The starting design is an antibody Fv aimed at a limonene-1,2-epoxide hydrolase domain-containing protein from Alphaproteobacteria. Its heavy chain sits mainly against target helices, while its light chain reaches the neighbouring loops. All structures and binding outcomes here are computed predictions, not assay results.

Target: MMTNRDQALAFIELWSRRDLDAILAAMTDDCFYHNIPWPPLVGRDAIREGLAMFVGDAEAIDWRVLHAAETPDGAVLTERLDRFLIKGQWIEMPVMGTFELRDGLIARWRDYFDAAQFQQAMAALA

Starting design: VH: QVQLVQSGAEVKKPGSSVKVSCKASGGSFTYLIIHWVRQAPGQGLEWIGRIVFSFGDTNYNQKFKGRATITADKSTSTAYMELSSLRSEDTAVYYCARRDYLFKELKSYWGQGTLVTVSS VL: QIQLTQSPSSLSASVGDRVTITCSASSSVYAVYWYQQKPGKAPKAWIYYTSNLMSGVPSRFSGSGSGTDYTLTISSLQPEDFATYYCQQDHRGIRTFGGGTKVEIK

A model of the two together, with the target as the first chain:
């Protein structure tokens, strides 16, 4: 029997395969996905539209979980270093993320990070 | 630069079928979603359906189920919309469209439109 | 499928007027999108996820709402705002458009 923590960690590891179809299949069809600095995306189609270029253009994705904990009500909290390779350059982003599950699927996902740091890293790509 | 280029205008007789193409260029297409929208003269926008390129998944407006077929060819980055059993009411400009989310900014792209005229 | 009802279907207003267009959904949605269309042209995305202006959209435009009730507002109507505006939702991978609101400048 997998805990919500184990399921969220498996979901994070899934990203290393860069298979957006598999990633979306691990989410509910009404999943609420929110990169906090930006507007949320709700539902698999909206999330696909938001991630298609990122997953398609990344040469590698290596999201490293530094800490993970499950709350008494089943939410999963993670501290990560999200690394991804674009145009031959590794971009590393510290991220705090929360996951809520429903029936073994990701139903709500929020990531907190410094948008200015991300924008500076992306602007430095030639 | 992302572009959607559609096939040319068509004149069709009632009862026949039309197949409109939409070729996507620029950017990654592996996980692309293409939507089809039409607009009859003097009328509003009407969503027909959409396709997910990676495994051919489709959703349709219930009004067009049974008559519309949306397909994709991943090797040519081209989506197709076929409408069968044409009637004069199907006279419209047919558009393909896509959305991309780049960082914090949403981008929306539309094809140039394809006029389909159904007349005897 | 979720139906969107726009109101009014058309309106005439003077340059400088505040214009409000409403979009009501038959059941709760997470957000709406707004499009501007001028005669003979393809629609342009105008506002996304209820309140976020597309790049290049003037700040006199705003969007708001939640649940079933959404609005697009033009704070001070300009001649170039003559167009038809459509709301759209995409709940659970099914899109529907409102019937449109034609804005005429008098």
């Amino acid at each position: 029997m997998m805990t919500n923590r184990d399921q969220a960690l498996a979901f994070i590891e899934l990203w290393s395969r860069r298979d957006l179809d598999a990633i979306l299949a691990a989410m509910t069809d009404d999943c609420f996905y929110h990169n906090i600095p930006w507007p949320p995306l709700v539902g698999r189609d909206a999330i696909r539209e938001g991630l298609a270029m990122f997953v398609g253009d990344a040469e590698a994705i290596d999201w490293r979980v530094l800490h993970a904990a499950e709350t008494p009500d089943g939410a999963v909290l993670t501290e990560r270093l999200d690394r991804f390779l674009i145009k031959g350059q590794w971009i590393e982003m510290p991220v705090m993320g929360t996951f809520e599950l429903r029936d073994g699927l990701i139903a709500r996902w929020r990531d907190y990070f410094d948008a200015a740091q991300f924008q500076q890293a992306m602007a430095a790509l030639a | 630069q992302v572009q959607l280029v559609q096939s040319g205008a068509e004149v069709k007789k009632p009862g026949s079928s039309v197949k409109v193409s939409c070729k996507a260029s620029g950017g990654s297409f592996t996980y692309l979603i293409i939507h089809w929208v039409r607009q009859a003269p003097g009328q509003g926008l009407e969503w027909i359906g959409r396709i997910v390129f990676s495994f051919g998944d489709t959703n349709y407006n219930q009004k067009f189920k049974g008559r519309a077929t949306i397909t994709a060819d991943k090797s040519t980055s081209t989506a197709y919309m076929e409408l069968s059993s044409l009637r004069s009411e199907d006279t419209a400009v047919y558009y393909c469209a896509r959305r991309d989310y780049l960082f914090k900014e949403l981008k929306s792209y539309w094809g140039q439109g394809t006029l389909v005229t159904v007349s005897s | 499928q979720i139906q969107l009802t726009q109101s009014p279907s058309s309106l005439s207003a003077s340059v400088g007027d505040r214009v409000t267009i409403t979009c009501s959904a038959s059941s709760s949605v997470y957000a709406v999108y707004w499009y501007q269309q001028k005669p003979g042209k393809a629609p342009k995305a105008w506002i996304y996820y209820t309140s976020n202006l597309m790049s290049g959209v003037p700040s006199r435009f705003s969007g708001s709402g939640s649940g079933t009730d959404y609005t697009l507002t033009i704070s001070s109507l300009q001649p170039e705002d003559f167009a038809t505006y459509y709301c759209q939702q995409d709940h659970r991978g099914i899109r529907t458009f409102g019937g449109g609101t034609k804005v005429e400048i008098k």

Binder residues carry H: or L:, target residues have no prefix, and numbering is sequential along each chain. CDR-H1 and CDR-H2 cover the patch around D21, D45 and R48. CDR-H3 runs past E49 and M53 toward W38, F118 and M122, and the light chain meets P39, P40 and V42. Salt bridges join H:R50 to D45, L:R92 to D29 and L:R95 to E49.

The first design makes L:A31G, at a CDR-L1 alanine with no steady target contact. The predicted complex is much looser than the starting one, so the alanine stays. No reliable pose emerges, and contacts don't explain the loss. Glycine may make the loop too flexible.

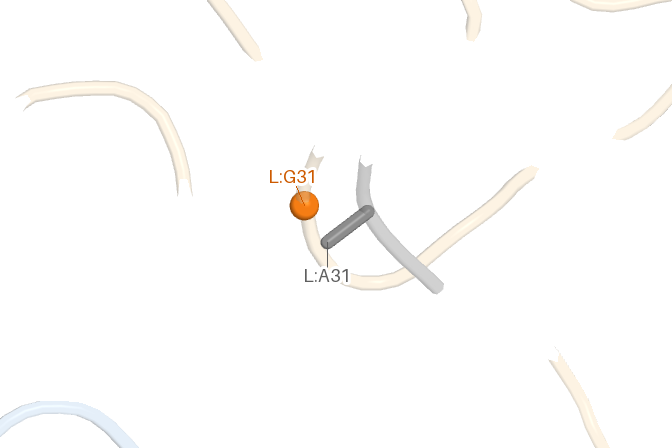
L:A31G, with the old side chain gray and the new residue orange; target residues, blue in other close-ups, are too distant to appear. In every panel, a dashed line is a polar contact in that particular model; the text goes by what most predictions agree on, which may be fewer bonds.

H:D100M replaces a CDR-H3 aspartate lying against M53. With it, the modelled hold on the target tightens, and the mutation carries forward. The methionine only grazes E49, while H:L102 picks up M53 and H:Y31 loses D21. The benefit plausibly comes from removing a negative charge near E49.

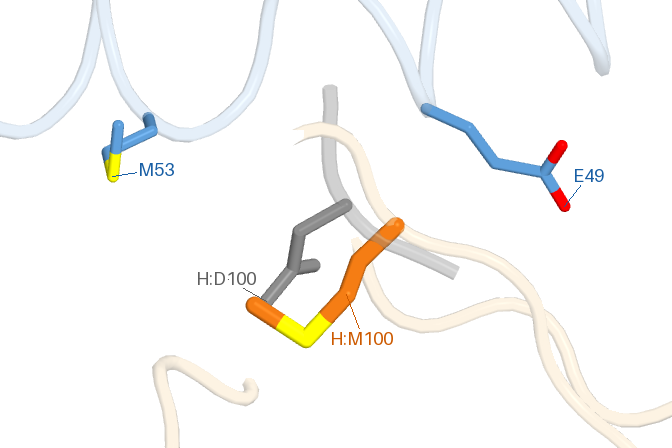
H:D100M beside target E49 and M53.

L:Y30F+L:Y49T changes two tyrosines, the first touching V42 and the second P39, P40 and V42. The predicted effect, judged against the best design so far, is a large reduction in binding, so both tyrosines stay. The model offers no trustworthy pose. Aromatic rings stack well on prolines, making L:Y49T a suspect, but the pair doesn't isolate it.

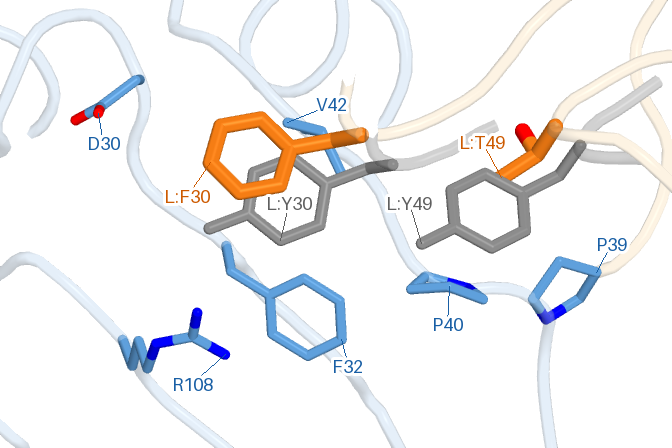
L:Y30F+L:Y49T with nearby target residues, including P39, P40 and V42.

In H:I33N+H:Y101R, the outgoing isoleucine touches D45, R48 and E49, and the tyrosine touches L41 and G50. Should this pair be adopted, the target is expected to be held far more weakly, so it is dropped. There is no dependable pose to inspect, but exchanging two packing side chains for strongly polar ones may spoil the fit.

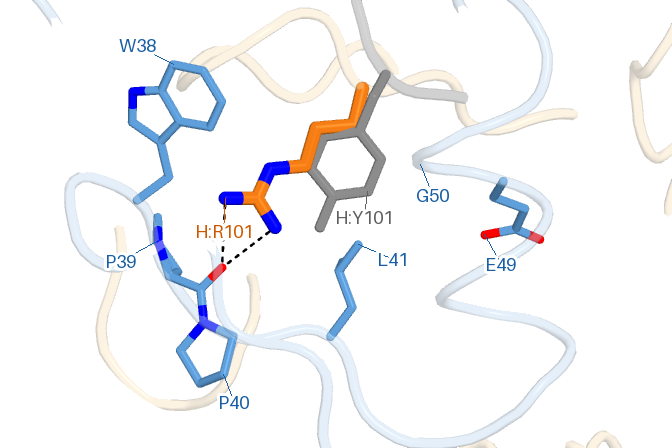
H:Y101R among target residues including L41, E49 and G50.

H:I33T alone changes that same isoleucine over D45, R48 and E49. Carrying it, the Fv is predicted to be a weaker binder than the best design so far, and isoleucine stays. Threonine just brushes R48, and H:S54 loses its hydrogen bond to that residue. The smaller side chain probably covers too little of the helix, where even charged residues offer nonpolar stems to pack against.

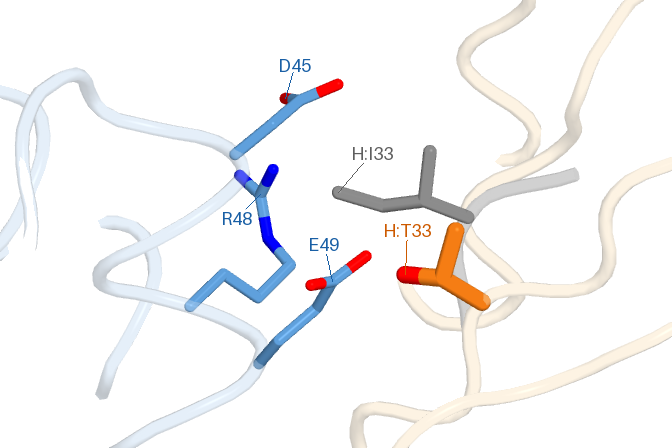
H:I33T facing target D45, R48 and E49.

H:F55N replaces a CDR-H2 phenylalanine resting on D21. Computed binding afterward is far better than that of the best design so far, so it joins H:D100M. Asparagine still touches D21. Elsewhere, H:Y101 gains E49 and L:R92 gains D30, though the H:S54 hydrogen bond to R48 goes. A small amide likely suits the carboxylate better than a greasy ring that screens it from water.

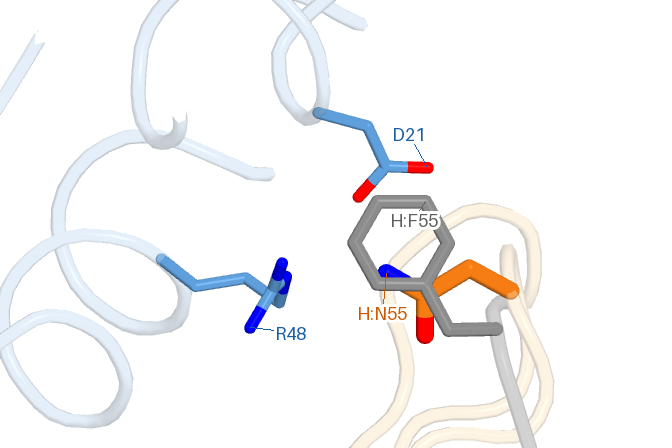
H:F55N next to target D21 and R48.

Next door, H:S54H replaces a serine that hydrogen-bonds to D21. The modelled complex is looser than with the best design so far, so serine remains. Histidine keeps the bond and leans on D21, but H:N55 loses that contact and H:Y31 loses its hydrogen bond to the L20 backbone. The extra bulk seems to displace its neighbours.

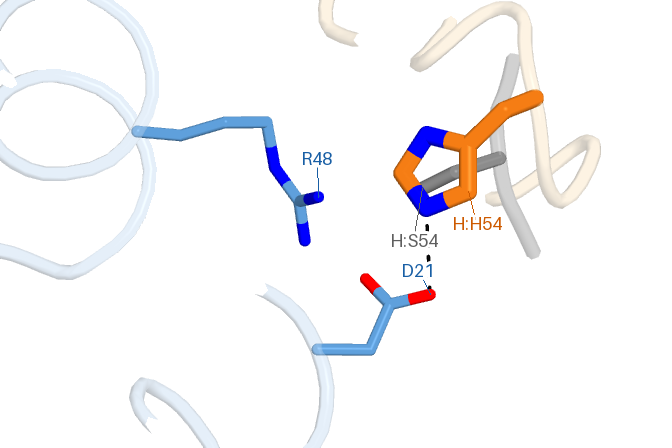
H:S54H with target D21 and R48.

H:L32A+L:R92N changes a leucine with no steady target contact and an arginine salt-bridged to D29 and D30. The predicted hold is essentially unchanged, and the pair isn't kept. Neither new residue engages the target consistently. Several heavy-chain contacts shift, including a new H:R99 salt bridge to E49, so the lost bridges may be either minor or compensated.

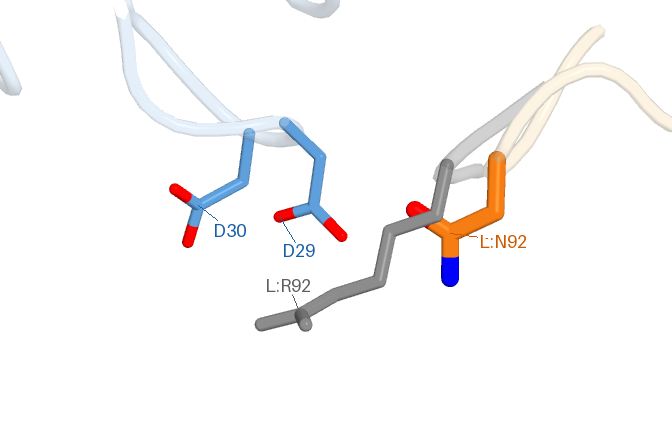
L:R92N near target D29 and D30.

H:I33M+H:S54A alters the isoleucine on D45, R48 and E49 along with the serine bonded to D21. The computed effect is a reduction in binding against the best design so far, and neither mutation is retained. Methionine reaches the same three residues, but alanine hardly meets D21, and H:N55 slips off it. Losing the hydroxyl could be responsible, though methionine may contribute too.

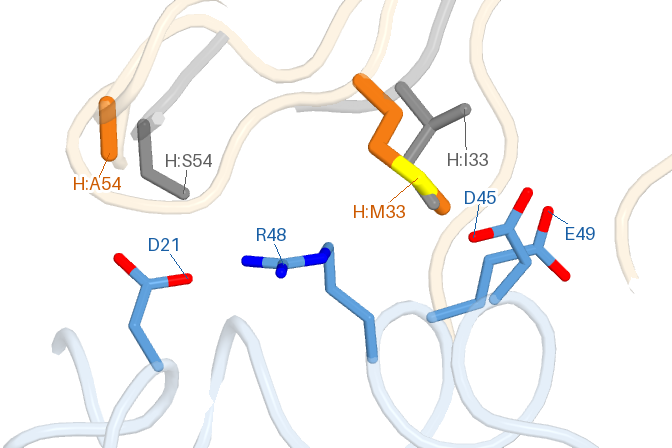
H:I33M+H:S54A with target D21, D45, R48 and E49.

H:I33L+H:R50Y swaps that isoleucine again, together with the arginine salt-bridged to D45. If adopted, it would leave the target held much more weakly in the prediction, so it is set aside. No convincing pose results. Tyrosine cannot replace the charge pairing with D45, and leucine branches differently from isoleucine, so either could matter.

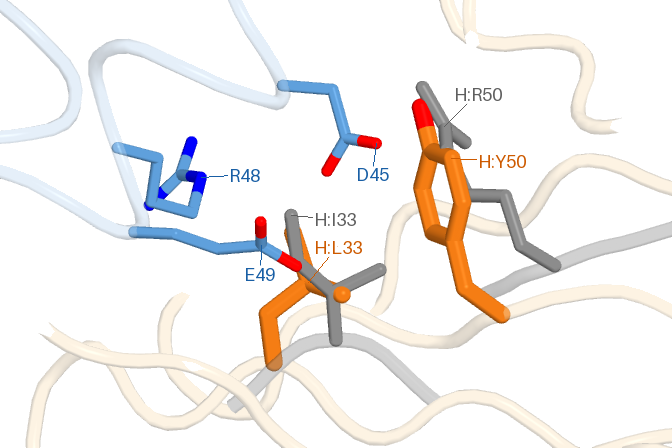
H:I33L+H:R50Y with target D45, R48 and E49.

L:Y30N+L:R92L replaces the tyrosine on V42 and the arginine paired with D29 and D30. Carrying both, the Fv is predicted to be about as strong a binder as the best design so far, which stands. Asparagine still touches V42, leucine lies against both aspartates, and H:R99 gains a bridge to E49. Neither the ring nor the charge appears essential here.

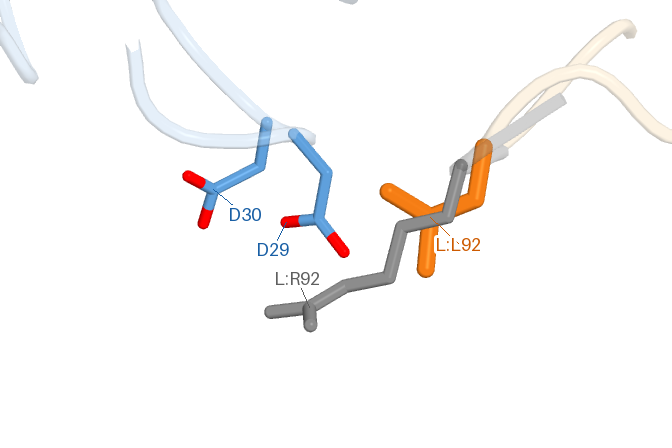
L:R92L beside target D29 and D30.

H:M100K replaces the methionine, which now skims E49 and M53. Expected binding is on par with the best design so far, so methionine stays. Lysine makes no lasting contact, while H:R99 bridges to E49 and H:F103 reaches M53. This fits the idea that the position mainly benefits from not being acidic.

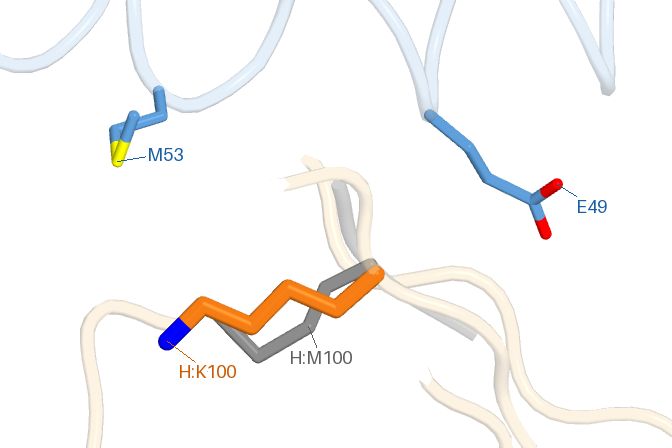
H:M100K with target E49 and M53.

H:R99E reverses the charge of a CDR-H3 residue lying against E49. The computed complex is far looser than with the best design so far, and the mutation is discarded. The pose is uncertain, but repulsion between the new glutamate and E49 is a reasonable explanation.

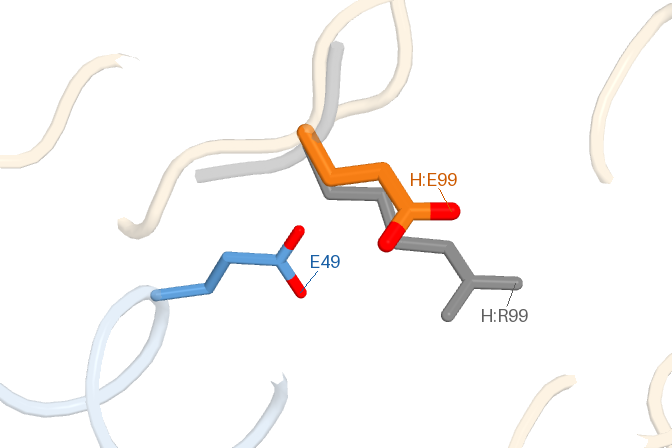
H:R99E laid onto the earlier design's pose, beside target E49.

H:N55Y replaces the asparagine touching D21. With it, the predicted hold loosens, so asparagine remains. Tyrosine also touches D21, H:Y31 gains V55, and H:S54 regains its bond to R48, so the contacts don't account for the decline. As with phenylalanine, a bulky ring may be a poor neighbour for this aspartate.

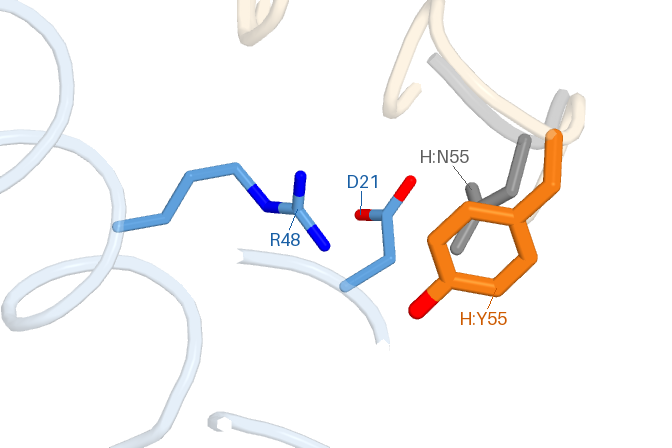
H:N55Y near target D21 and R48.

H:K104G+L:N52Y changes a CDR-H3 lysine against W38 and a CDR-L2 asparagine against P39. The modelled effect on binding is an improvement over the best design so far, and both are kept. Glycine only brushes W38 and P39, while tyrosine rests on P39. H:F103 gains a backbone hydrogen bond to W38 and contacts with W38 and Q119, though H:R50 and L:R92 lose some packing. Glycine may let the loop settle closer, and tyrosine may suit the proline, but their shares can't be separated.

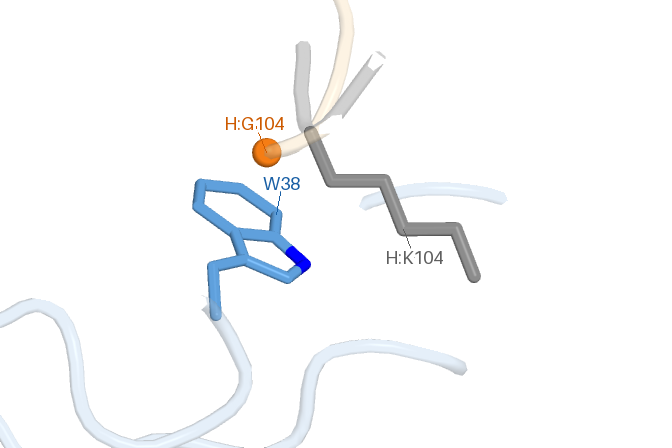
H:K104G beside target W38.

H:R99S shortens the arginine lying against E49. Should it be adopted, the target is expected to be held about equally tightly, so arginine is left in place. Serine scarcely reaches E49, H:M100 loses M53, and H:R50 regains packing on D45. Taken with H:R99E, this suggests that avoiding a negative charge matters more here than supplying a positive one.

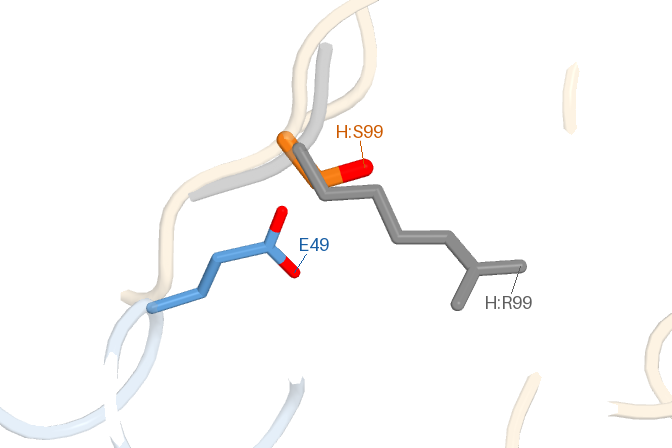
H:R99S beside target E49.

The best design overall carries H:F55N+H:D100M+H:K104G+L:N52Y. It is predicted to bind far better than the start, with a confidently modelled interface.

Final design: VH: QVQLVQSGAEVKKPGSSVKVSCKASGGSFTYLIIHWVRQAPGQGLEWIGRIVFSNGDTNYNQKFKGRATITADKSTSTAYMELSSLRSEDTAVYYCARRMYLFGELKSYWGQGTLVTVSS VL: QIQLTQSPSSLSASVGDRVTITCSASSSVYAVYWYQQKPGKAPKAWIYYTSYLMSGVPSRFSGSGSGTDYTLTISSLQPEDFATYYCQQDHRGIRTFGGGTKVEIK

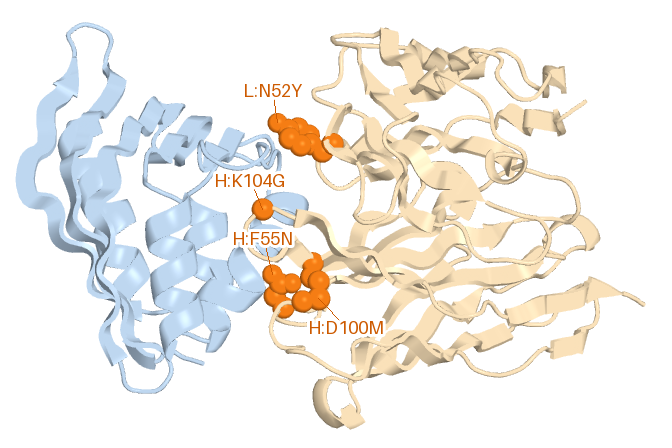
The whole final complex, with the target pale blue, the binder pale orange and side chains that differ from the start as orange spheres.

Against this target, the predictions favor small polar side chains facing D21, namely serine at H:54 and asparagine at H:55. Over D45, R48 and E49 they favor the hydrophobic cover of H:I33, and no acid at H:99 or H:100, where neutral and positive residues both serve. Around W38 and P39 they favor H:G104 together with L:Y52, with H:F103 against W38, F118 and M122.

The H:R50 salt bridge and the rings of H:Y101 and L:Y49 look worth preserving, although each is changed only as part of a pair. L:30 and L:92 appear more forgiving. The changes to avoid, going by the predictions, are negative charge near E49, aromatic bulk beside D21, a smaller polar residue at H:33 and glycine at L:31.